# Greasy Core, Polar Rim: Mutating a Minibinder against a BlaI/MecI/CopY Family Regulator

How does a small protein hold on to a surface that is oily in the middle and charged at the edges? That is the problem posed by this target, a BlaI/MecI/CopY family transcriptional regulator from *Dielma fastidiosa*. Its binding site is mostly helical, with many leucines and valines. Around them lie lysines, glutamates, serines and asparagines, which lose their contacts with water when a binder covers them and need something in return.

The binder is a 91-residue minibinder with three helices. Its structures are computed, and every effect on binding given here comes from a calculation on the modelled interface, not from an experiment. Whether any of these designs really binds is unknown.

Target sequence: MTTIKRLPSAELNIMLVLWKTDKPVTAAYVMNQLKESQQKQLAITSVLTLLTRLSEKGFVEIDKSAKANLYSVLISEAEYSSLESKSVLEKFYGNSLTSLVSSLVNDEAISKQDINDLRDYLNNLHEED

Starting binder sequence: SDDDEDEELLSFLDSLQREYSQKVPRNIKNMFKAELRKLKREMGDSEEDKLKLKRAAAGLYLMFMKHFGKYAAKEDKRDFARFIRDILNMN

In silico complex, binder last:
């Protein structure tokens, strides 16, 4: 749980299906939802392979007690999106948010006039009152 | 920090599902707000400190709108604008 790796697109699409569910589901359910909601046709064997990879990565739990395997979420959409957001910030802005803010507080390219112009612009946004 | 990383971010966001695409800008907005609150708590009340806080707020707002404004929900853009407005109006 301390480290979450970014998922390849195929695995993320499966997680998007699973995150919409509130109960364990079968691989056939996932296959059908991928076809219906994302217009992607994958063979059931491909869906099983991806679900196995997700389980190995700690995203999915496999319940083998029933006649068909049931798959449920271990890492929530909120948890994953939070880590992706942090990764996006690091990739986009380099080191850290604290470092970004430190550079901005001393950025004299942002003049007092620029600040006043932005303040006036924001004060006149009608939809925000 | 540059145009190549901006293009990669935008391509990545465009590849995400509709219901997921707004969560990243919302999280980033909340991270920006949290950092500005931290800066406000740690700085004094001098005019120089207020100017530094206003520079950071203005910079983060402009960066947010430039890179995430296309993807962010209208509600999140309004929320962030009001938060930044309140900082810029501080005396």
């Amino acid at each position: 749980m301390t480290t979450i790796k970014r998922l390849p697109s195929a695995e993320l699409n499966i997680m998007l299906v699973l995150w919409k569910t509130d109960k364990p589901v079968t691989a056939a359910y996932v296959m059908n939802q991928l076809k219906e909601s994302q217009q992607k046709q994958l063979a059931i064997t491909s869906v099983l392979t991806l679900l196995t990879r997700l389980s190995e990565k700690g995203f999915v739990e496999i319940d083998k007690s029933a006649k068909a395997n049931l798959y449920s979420v271990l890492i929530s959409e909120a948890e994953y999106s939070s880590l992706e957001s942090k990764s996006v910030l690091e990739k986009f802005y380099g080191n850290s948010l604290t470092s970004l803010v430190s550079s901005l507080v001393n950025d004299e390219a942002i003049s007092k006039q620029d600040i006043n112009d932005l303040r006036d612009y924001l004060n006149n946004l009608h939809e925000e009152d | 920090s540059d145009d190549d990383e901006d293009e990669e971010l935008l391509s990545f966001l465009d590849s995400l599902q509709r219901e997921y695409s707004q969560k990243v800008p919302r999280n980033i907005k909340n991270m920006f707000k949290a950092e500005l609150r931290k800066l406000k708590r740690e700085m004094g009340d001098s005019e120089e400190d207020k100017l530094k806080l206003k520079r950071a707020a203005a910079g983060l707002y402009l960066m947010f709108m430039k890179h995430f404004g296309k993807y962010a929900a209208k509600e999140d853009k309004r929320d962030f604008a009001r938060f930044i407005r309140d900082i810029l109006n501080m005396n």

Each mutant is compared with the template, the best design so far, and replaces it only if it is predicted to bind better. Try to guess each answer before reading on.

## S11T

S11 sits in the binder's loop ahead of helix 1. Does the S11T mutant lose or gain affinity relative to the template? Neither, by prediction, and the template stays. Serine has no steady contact with the target here, and neither does threonine. The mutation adds one methyl group where there is nothing to press against.

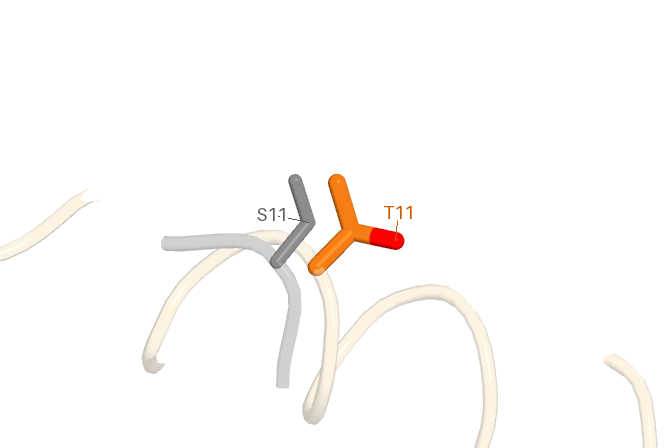
S11T in close-up, old side chain gray and new one orange, with no target residue close enough to be drawn. Throughout, dashed lines are the polar contacts of just the one model drawn; only those that persist from model to model count as bonds in the text.

## Y20D and L88W

Y20 is on binder helix 1 and L88 on helix 3. With both mutations, does the binder become less sticky toward the target? Yes, it is predicted to be less sticky, so the template stays. Y20 packs on the target's L16, Y80 and S81, and D20 holds none of them steadily. W88 keeps L88's contacts with target L118 and R119 and adds L122. The contacts point to Y20D, probably because a small charged group cannot replace an aromatic ring, but the pair was not separated.

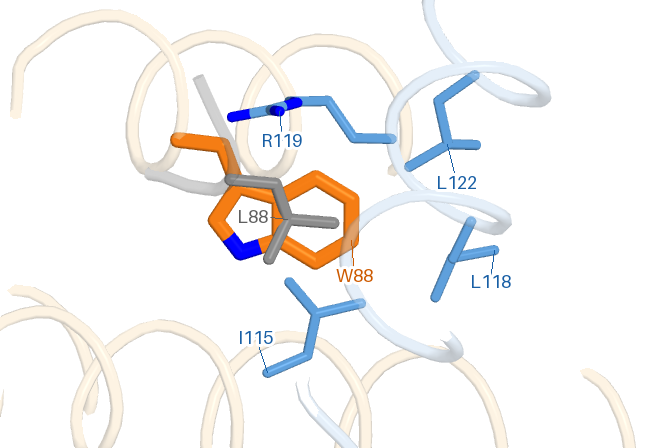
L88W in close-up, with target residues I115, L118, R119 and L122.

## K23R and E75S

Is the mutant with K23R on helix 1 and E75S on helix 3 a gain or a loss for binding? Seemingly neither: the prediction is a wash, and the template is kept. K23 packs on the target's E77, and R23 forms a salt bridge with it, so a positive charge still faces a negative one. Position 75 has no steady target contact before or after.

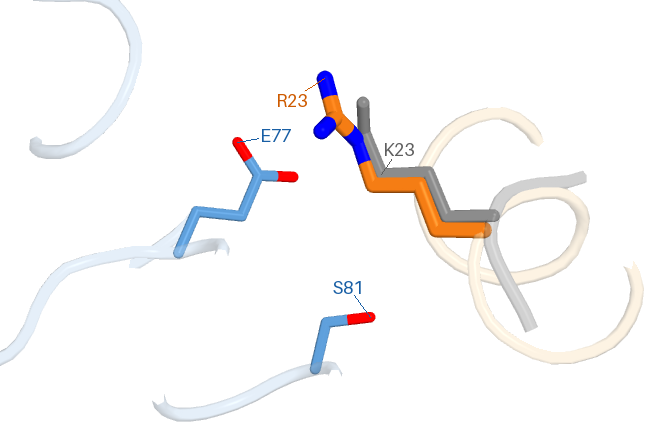
K23R in close-up, with target residues E77 and S81.

## S1A and K23N

Now K23 becomes a shorter, neutral asparagine, alongside S1A at the start of the binder. Does this strengthen binding to the target? No, predicted binding stays about the same, and so does the template. N23 only grazes the target's E77, S81 and S85, while residue 1 touches nothing steadily in either form. Elsewhere, binder R82 gains a salt bridge with target E127, which may offset the weaker contact at 23.

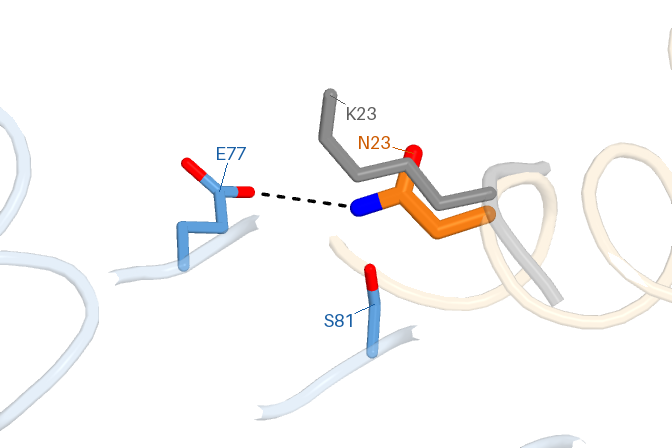
K23N in close-up, with target residues E77 and S81.

## R37E

R37E reverses a charge on helix 1. How does the mutant bind compared with the template? Just as the template does, according to the model, so nothing is carried forward. Neither R37 nor E37 has a steady contact with the target. Reversing a charge probably matters little where no partner is in reach.

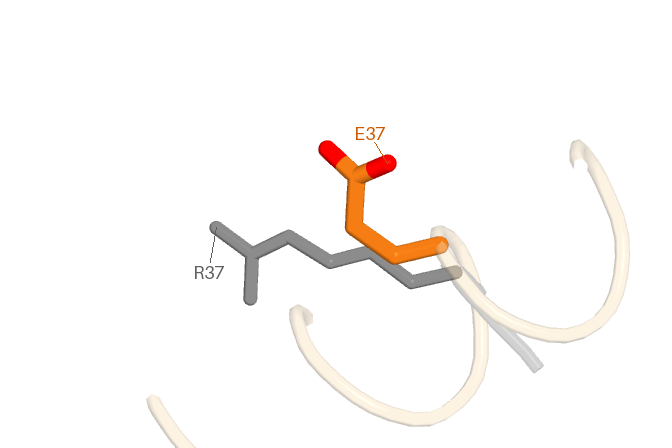
R37E in close-up, with no target residue close enough to be drawn.

## S1K and F68R

F68, on helix 2, packs on the target's V88. Does the mutant carrying F68R, together with S1K in the loop, lose or gain affinity? It is predicted to lose affinity, and the template stays. R68 has no steady target contact, and the whole binder shifts in the model. Binder Y20 also loses its packing on target Y80 and S81. K1, like S1, touches nothing steadily, so suspicion falls on F68R: a charged side chain is a poor match for an oily valine. Still, the two mutations were made together.

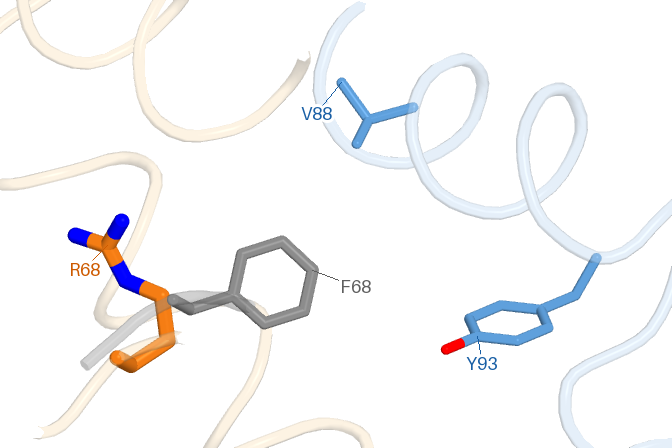
F68R in close-up, with target residues V88 and Y93.

## E5D

E5D shortens an acidic side chain in the loop ahead of helix 1. Does it make the binder less sticky toward the target? No, it is predicted to be equally sticky, and the template is unchanged. E5 lightly brushes the target's K91 and F92, and D5 brushes only F92. The charge is the same and the contact was slight to begin with, so there is little to lose.

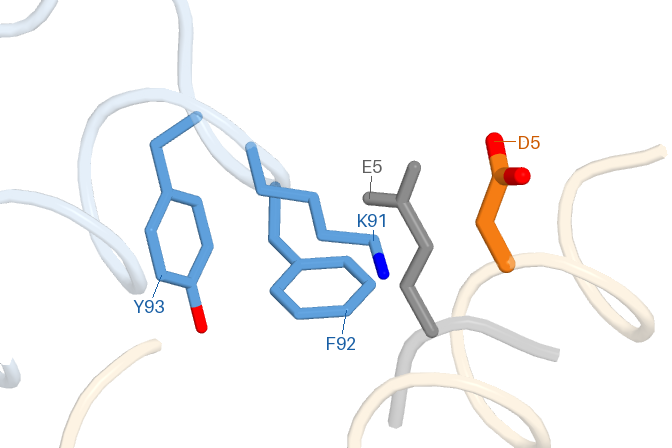
E5D in close-up, with target residues K91, F92 and Y93.

## E8L and Q17F

Two polar residues turn hydrophobic: E8 in the loop and Q17 on helix 1. Is this a gain or a loss for binding? Seemingly neither, by prediction, and the template remains. That may surprise you, because E8 gives up a salt bridge with target K91, and Q17 gives up a hydrogen bond to target N13 and its packing on Q38. F17 does keep the contact with target L16. The contacts alone do not explain why these losses cost nothing overall.

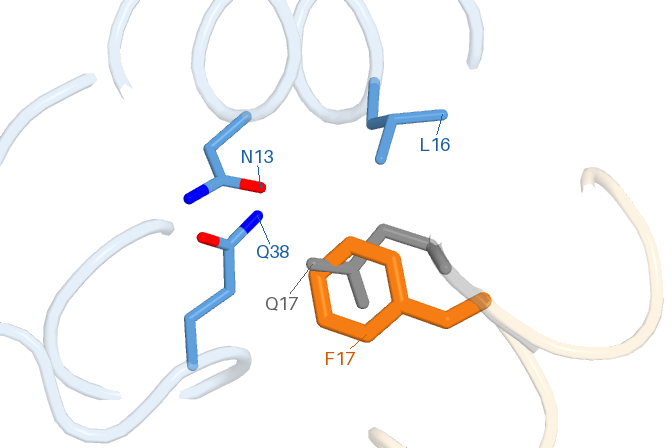
Q17F in close-up, with target residues N13, L16 and Q38.

## R55W and A81N

R55, on helix 2, packs on the target's E108 and I110, and its side chain hydrogen-bonds to the backbone of I110. A81, on helix 3, lightly touches L122 and L125. Does changing them to tryptophan and asparagine strengthen binding? No, predicted binding gets much weaker, and the template stays. The model no longer places this mutant on the target with any confidence, so its new contacts cannot be read. Tryptophan is bulky and lacks arginine's charge, but which mutation does the damage remains open.

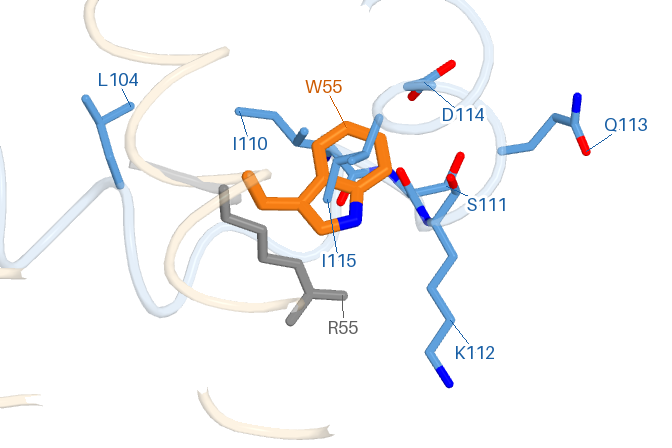
R55W laid onto the earlier design's pose, with target residues L104, I110, S111, K112, Q113, D114 and I115.

## H67F

H67, on helix 2, packs on the target's Y93 and hydrogen-bonds to it. How does the H67F mutant bind compared with the template? About as well, the model suggests, so the template is kept. Phenylalanine cannot make a side-chain hydrogen bond, and the link to Y93 disappears. In exchange, F67 packs on target F92, one aromatic ring against another, which may balance the loss.

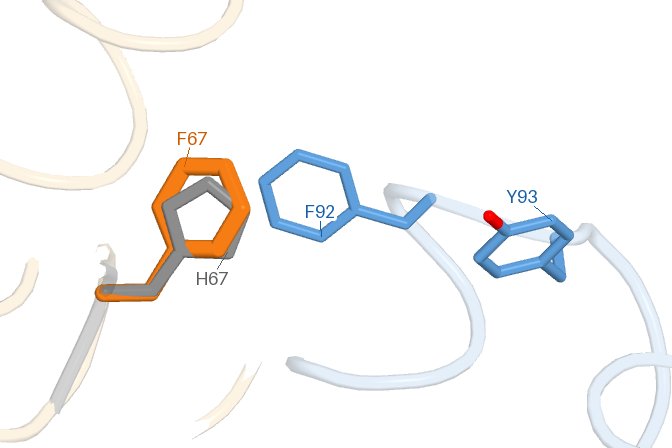
H67F in close-up, with target residues F92 and Y93.

## F32M and H67D

Position 67 changes again, this time to aspartate, along with F32M on helix 1. Does this mutant lose or gain affinity relative to the template? It is predicted to gain affinity, and both mutations are carried forward. M32 keeps the packing on target L97 but gives up L89. D67 keeps a hydrogen bond to target Y93 and packs on F92. Nearby, binder L13 now packs on target N13, and binder L16 on target L16 and K20. The gain may owe something to these extra contacts, but neither mutation can claim it alone.

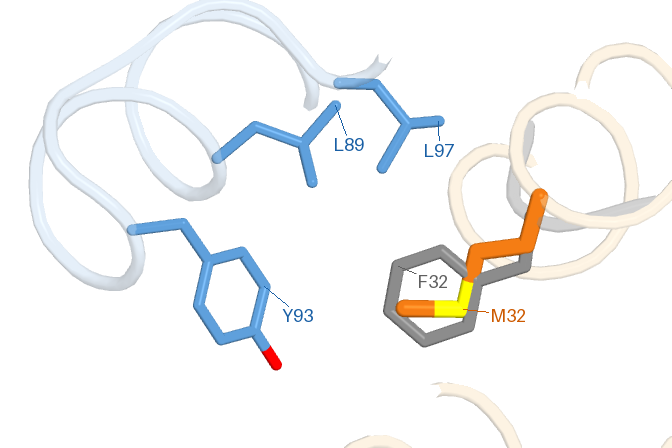
F32M in close-up, with target residues L89, Y93 and L97.

## Y20W and E35T

In the new template, Y20 packs on the target's L16, W19, E77, Y80 and S81 and hydrogen-bonds to E84. E35, also on helix 1, packs on L97 and T98 and hydrogen-bonds to T98. With Y20W and E35T, does the binder become less sticky? Yes, less sticky by prediction, and the template holds. W20 keeps most of the packing but loses the bond to E84, and T35 loses the one to T98. Losing two polar links is a plausible cause, though the mutations are not separated.

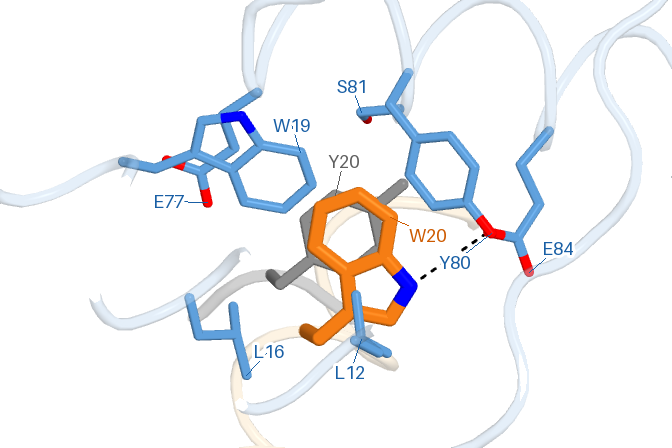
Y20W in close-up, with target residues L12, L16, W19, E77, Y80, S81 and E84.

## F12N

F12, near the start of helix 1, packs on the target's Q33. Would you call F12N a gain or a loss for binding? Seemingly a gain: the mutant is predicted to bind better and becomes the template. N12 hydrogen-bonds to both the backbone and the side chain of Q33. Asparagine's polar amide likely suits this polar neighbor better than an oily ring does. This mutation was made alone, so the predicted gain belongs to it.

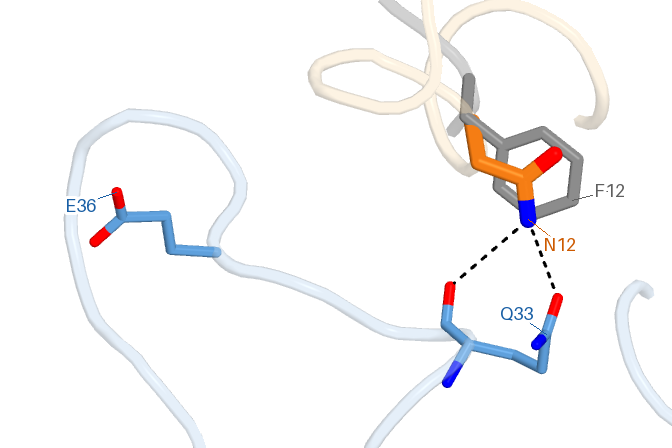
F12N in close-up, with target residues Q33 and E36.

## Y20N and G59L

Y20 becomes asparagine, and G59 on helix 2 becomes leucine. Does the pair strengthen binding to the target? No, predicted binding gets far weaker, and the template stays. L59 does add packing on the target's L104, D107 and I110, where glycine made only light contact. N20, however, merely grazes L12, L16, E77 and E84. The likelier reason is the loss of tyrosine's large ring, although G59L cannot be ruled out.

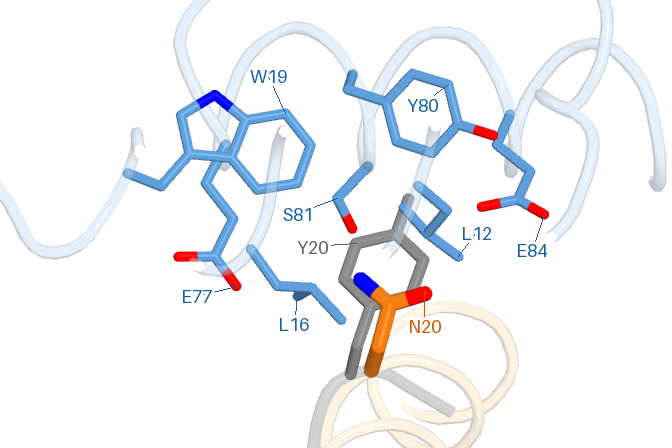
Y20N in close-up, with target residues L12, L16, W19, E77, Y80, S81 and E84.

## D14E and M63L

D14E lengthens an acid on helix 1, and M63L swaps one oily side chain for another on helix 2. How does this mutant bind compared with the template? Just as the template does, by prediction, and the template is retained. L63 packs on the target's Y93 and L100, exactly as M63 does, and residue 14 has no steady contact in either form. Similar size and oiliness probably make the exchange at 63 an even one.

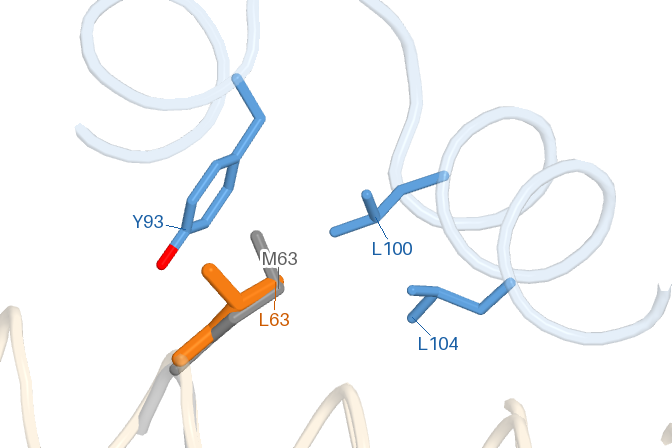
M63L in close-up, with target residues Y93, L100 and L104.

## E35K and L88A

E35K reverses a charge on helix 1, and L88A trims a side chain on helix 3. Does the mutant lose or gain affinity? It is expected to lose affinity, so the template stays. K35 keeps E35's packing on target L97 and T98, and its hydrogen bond to T98. A88 barely reaches target R119 and no longer packs on L118. Alanine's small size is therefore the more visible problem, but the charge reversal may contribute.

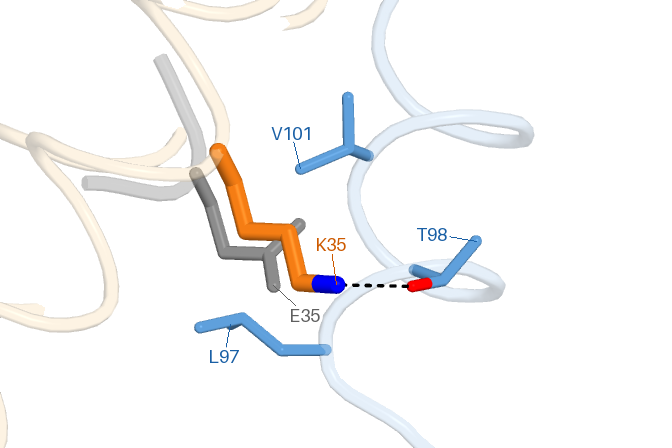
E35K in close-up, with target residues L97, T98 and V101.

## E19L

E19, on helix 1, forms a salt bridge with the target's K20. Does E19L make the binder less sticky? Yes, less sticky by prediction, and the template is kept. L19 has no steady target contact, and an oily side chain cannot pair with lysine's charge. N12's hydrogen bond to the Q33 side chain also goes, as does some leucine packing. With only one mutation made, the predicted loss can be traced to E19L.

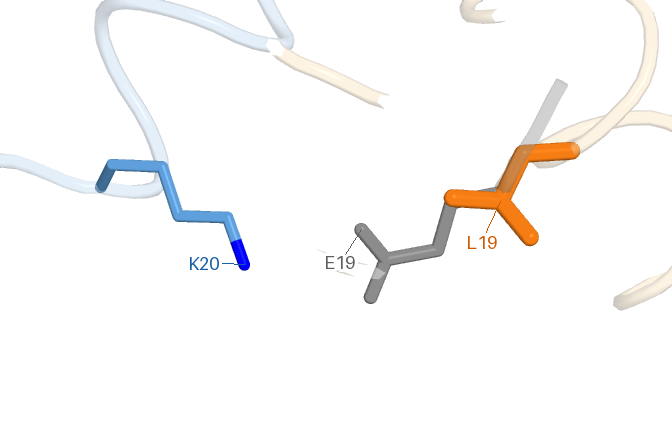
E19L in close-up, with target residue K20.

## The best design and what this target wants

The best design by prediction is the last template, which carries F32M, H67D and F12N.

Final binder sequence: SDDDEDEELLSNLDSLQREYSQKVPRNIKNMMKAELRKLKREMGDSEEDKLKLKRAAAGLYLMFMKDFGKYAAKEDKRDFARFIRDILNMN

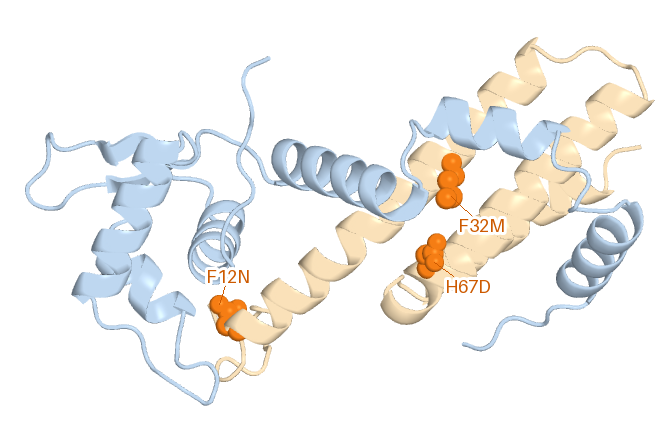
The whole final complex, target pale blue and binder pale orange, with the side chains that differ from the start as orange spheres.

The predictions favor a binder whose helix 1 does much of the work. Position 20 wants tyrosine: aspartate, asparagine and tryptophan all came with predicted losses, though always beside a second mutation. Position 19 wants a negative charge facing target K20, and position 12 favors asparagine, which can hydrogen-bond to Q33. Position 23 is more forgiving, since lysine, arginine and asparagine score about alike.

On helix 2, position 68 appears to need an oily side chain against V88, and position 63 accepts methionine or leucine. Aspartate at 67 belongs to a favorable pair with M32, so its own share is unknown. R55 looks worth keeping for its contacts at E108 and I110, with the same caution about paired mutations. On helix 3, position 88 seems to want a side chain large enough to pack on L118.

What should you avoid? The predictions warn against placing a charge on the oily patch, shrinking a side chain that fills space, or breaking the E19 salt bridge. Yet not every polar contact counts equally: losing those of E8 and Q17 together made no predicted difference. Changes at positions that never touch the target, such as 11 and 37, also do little.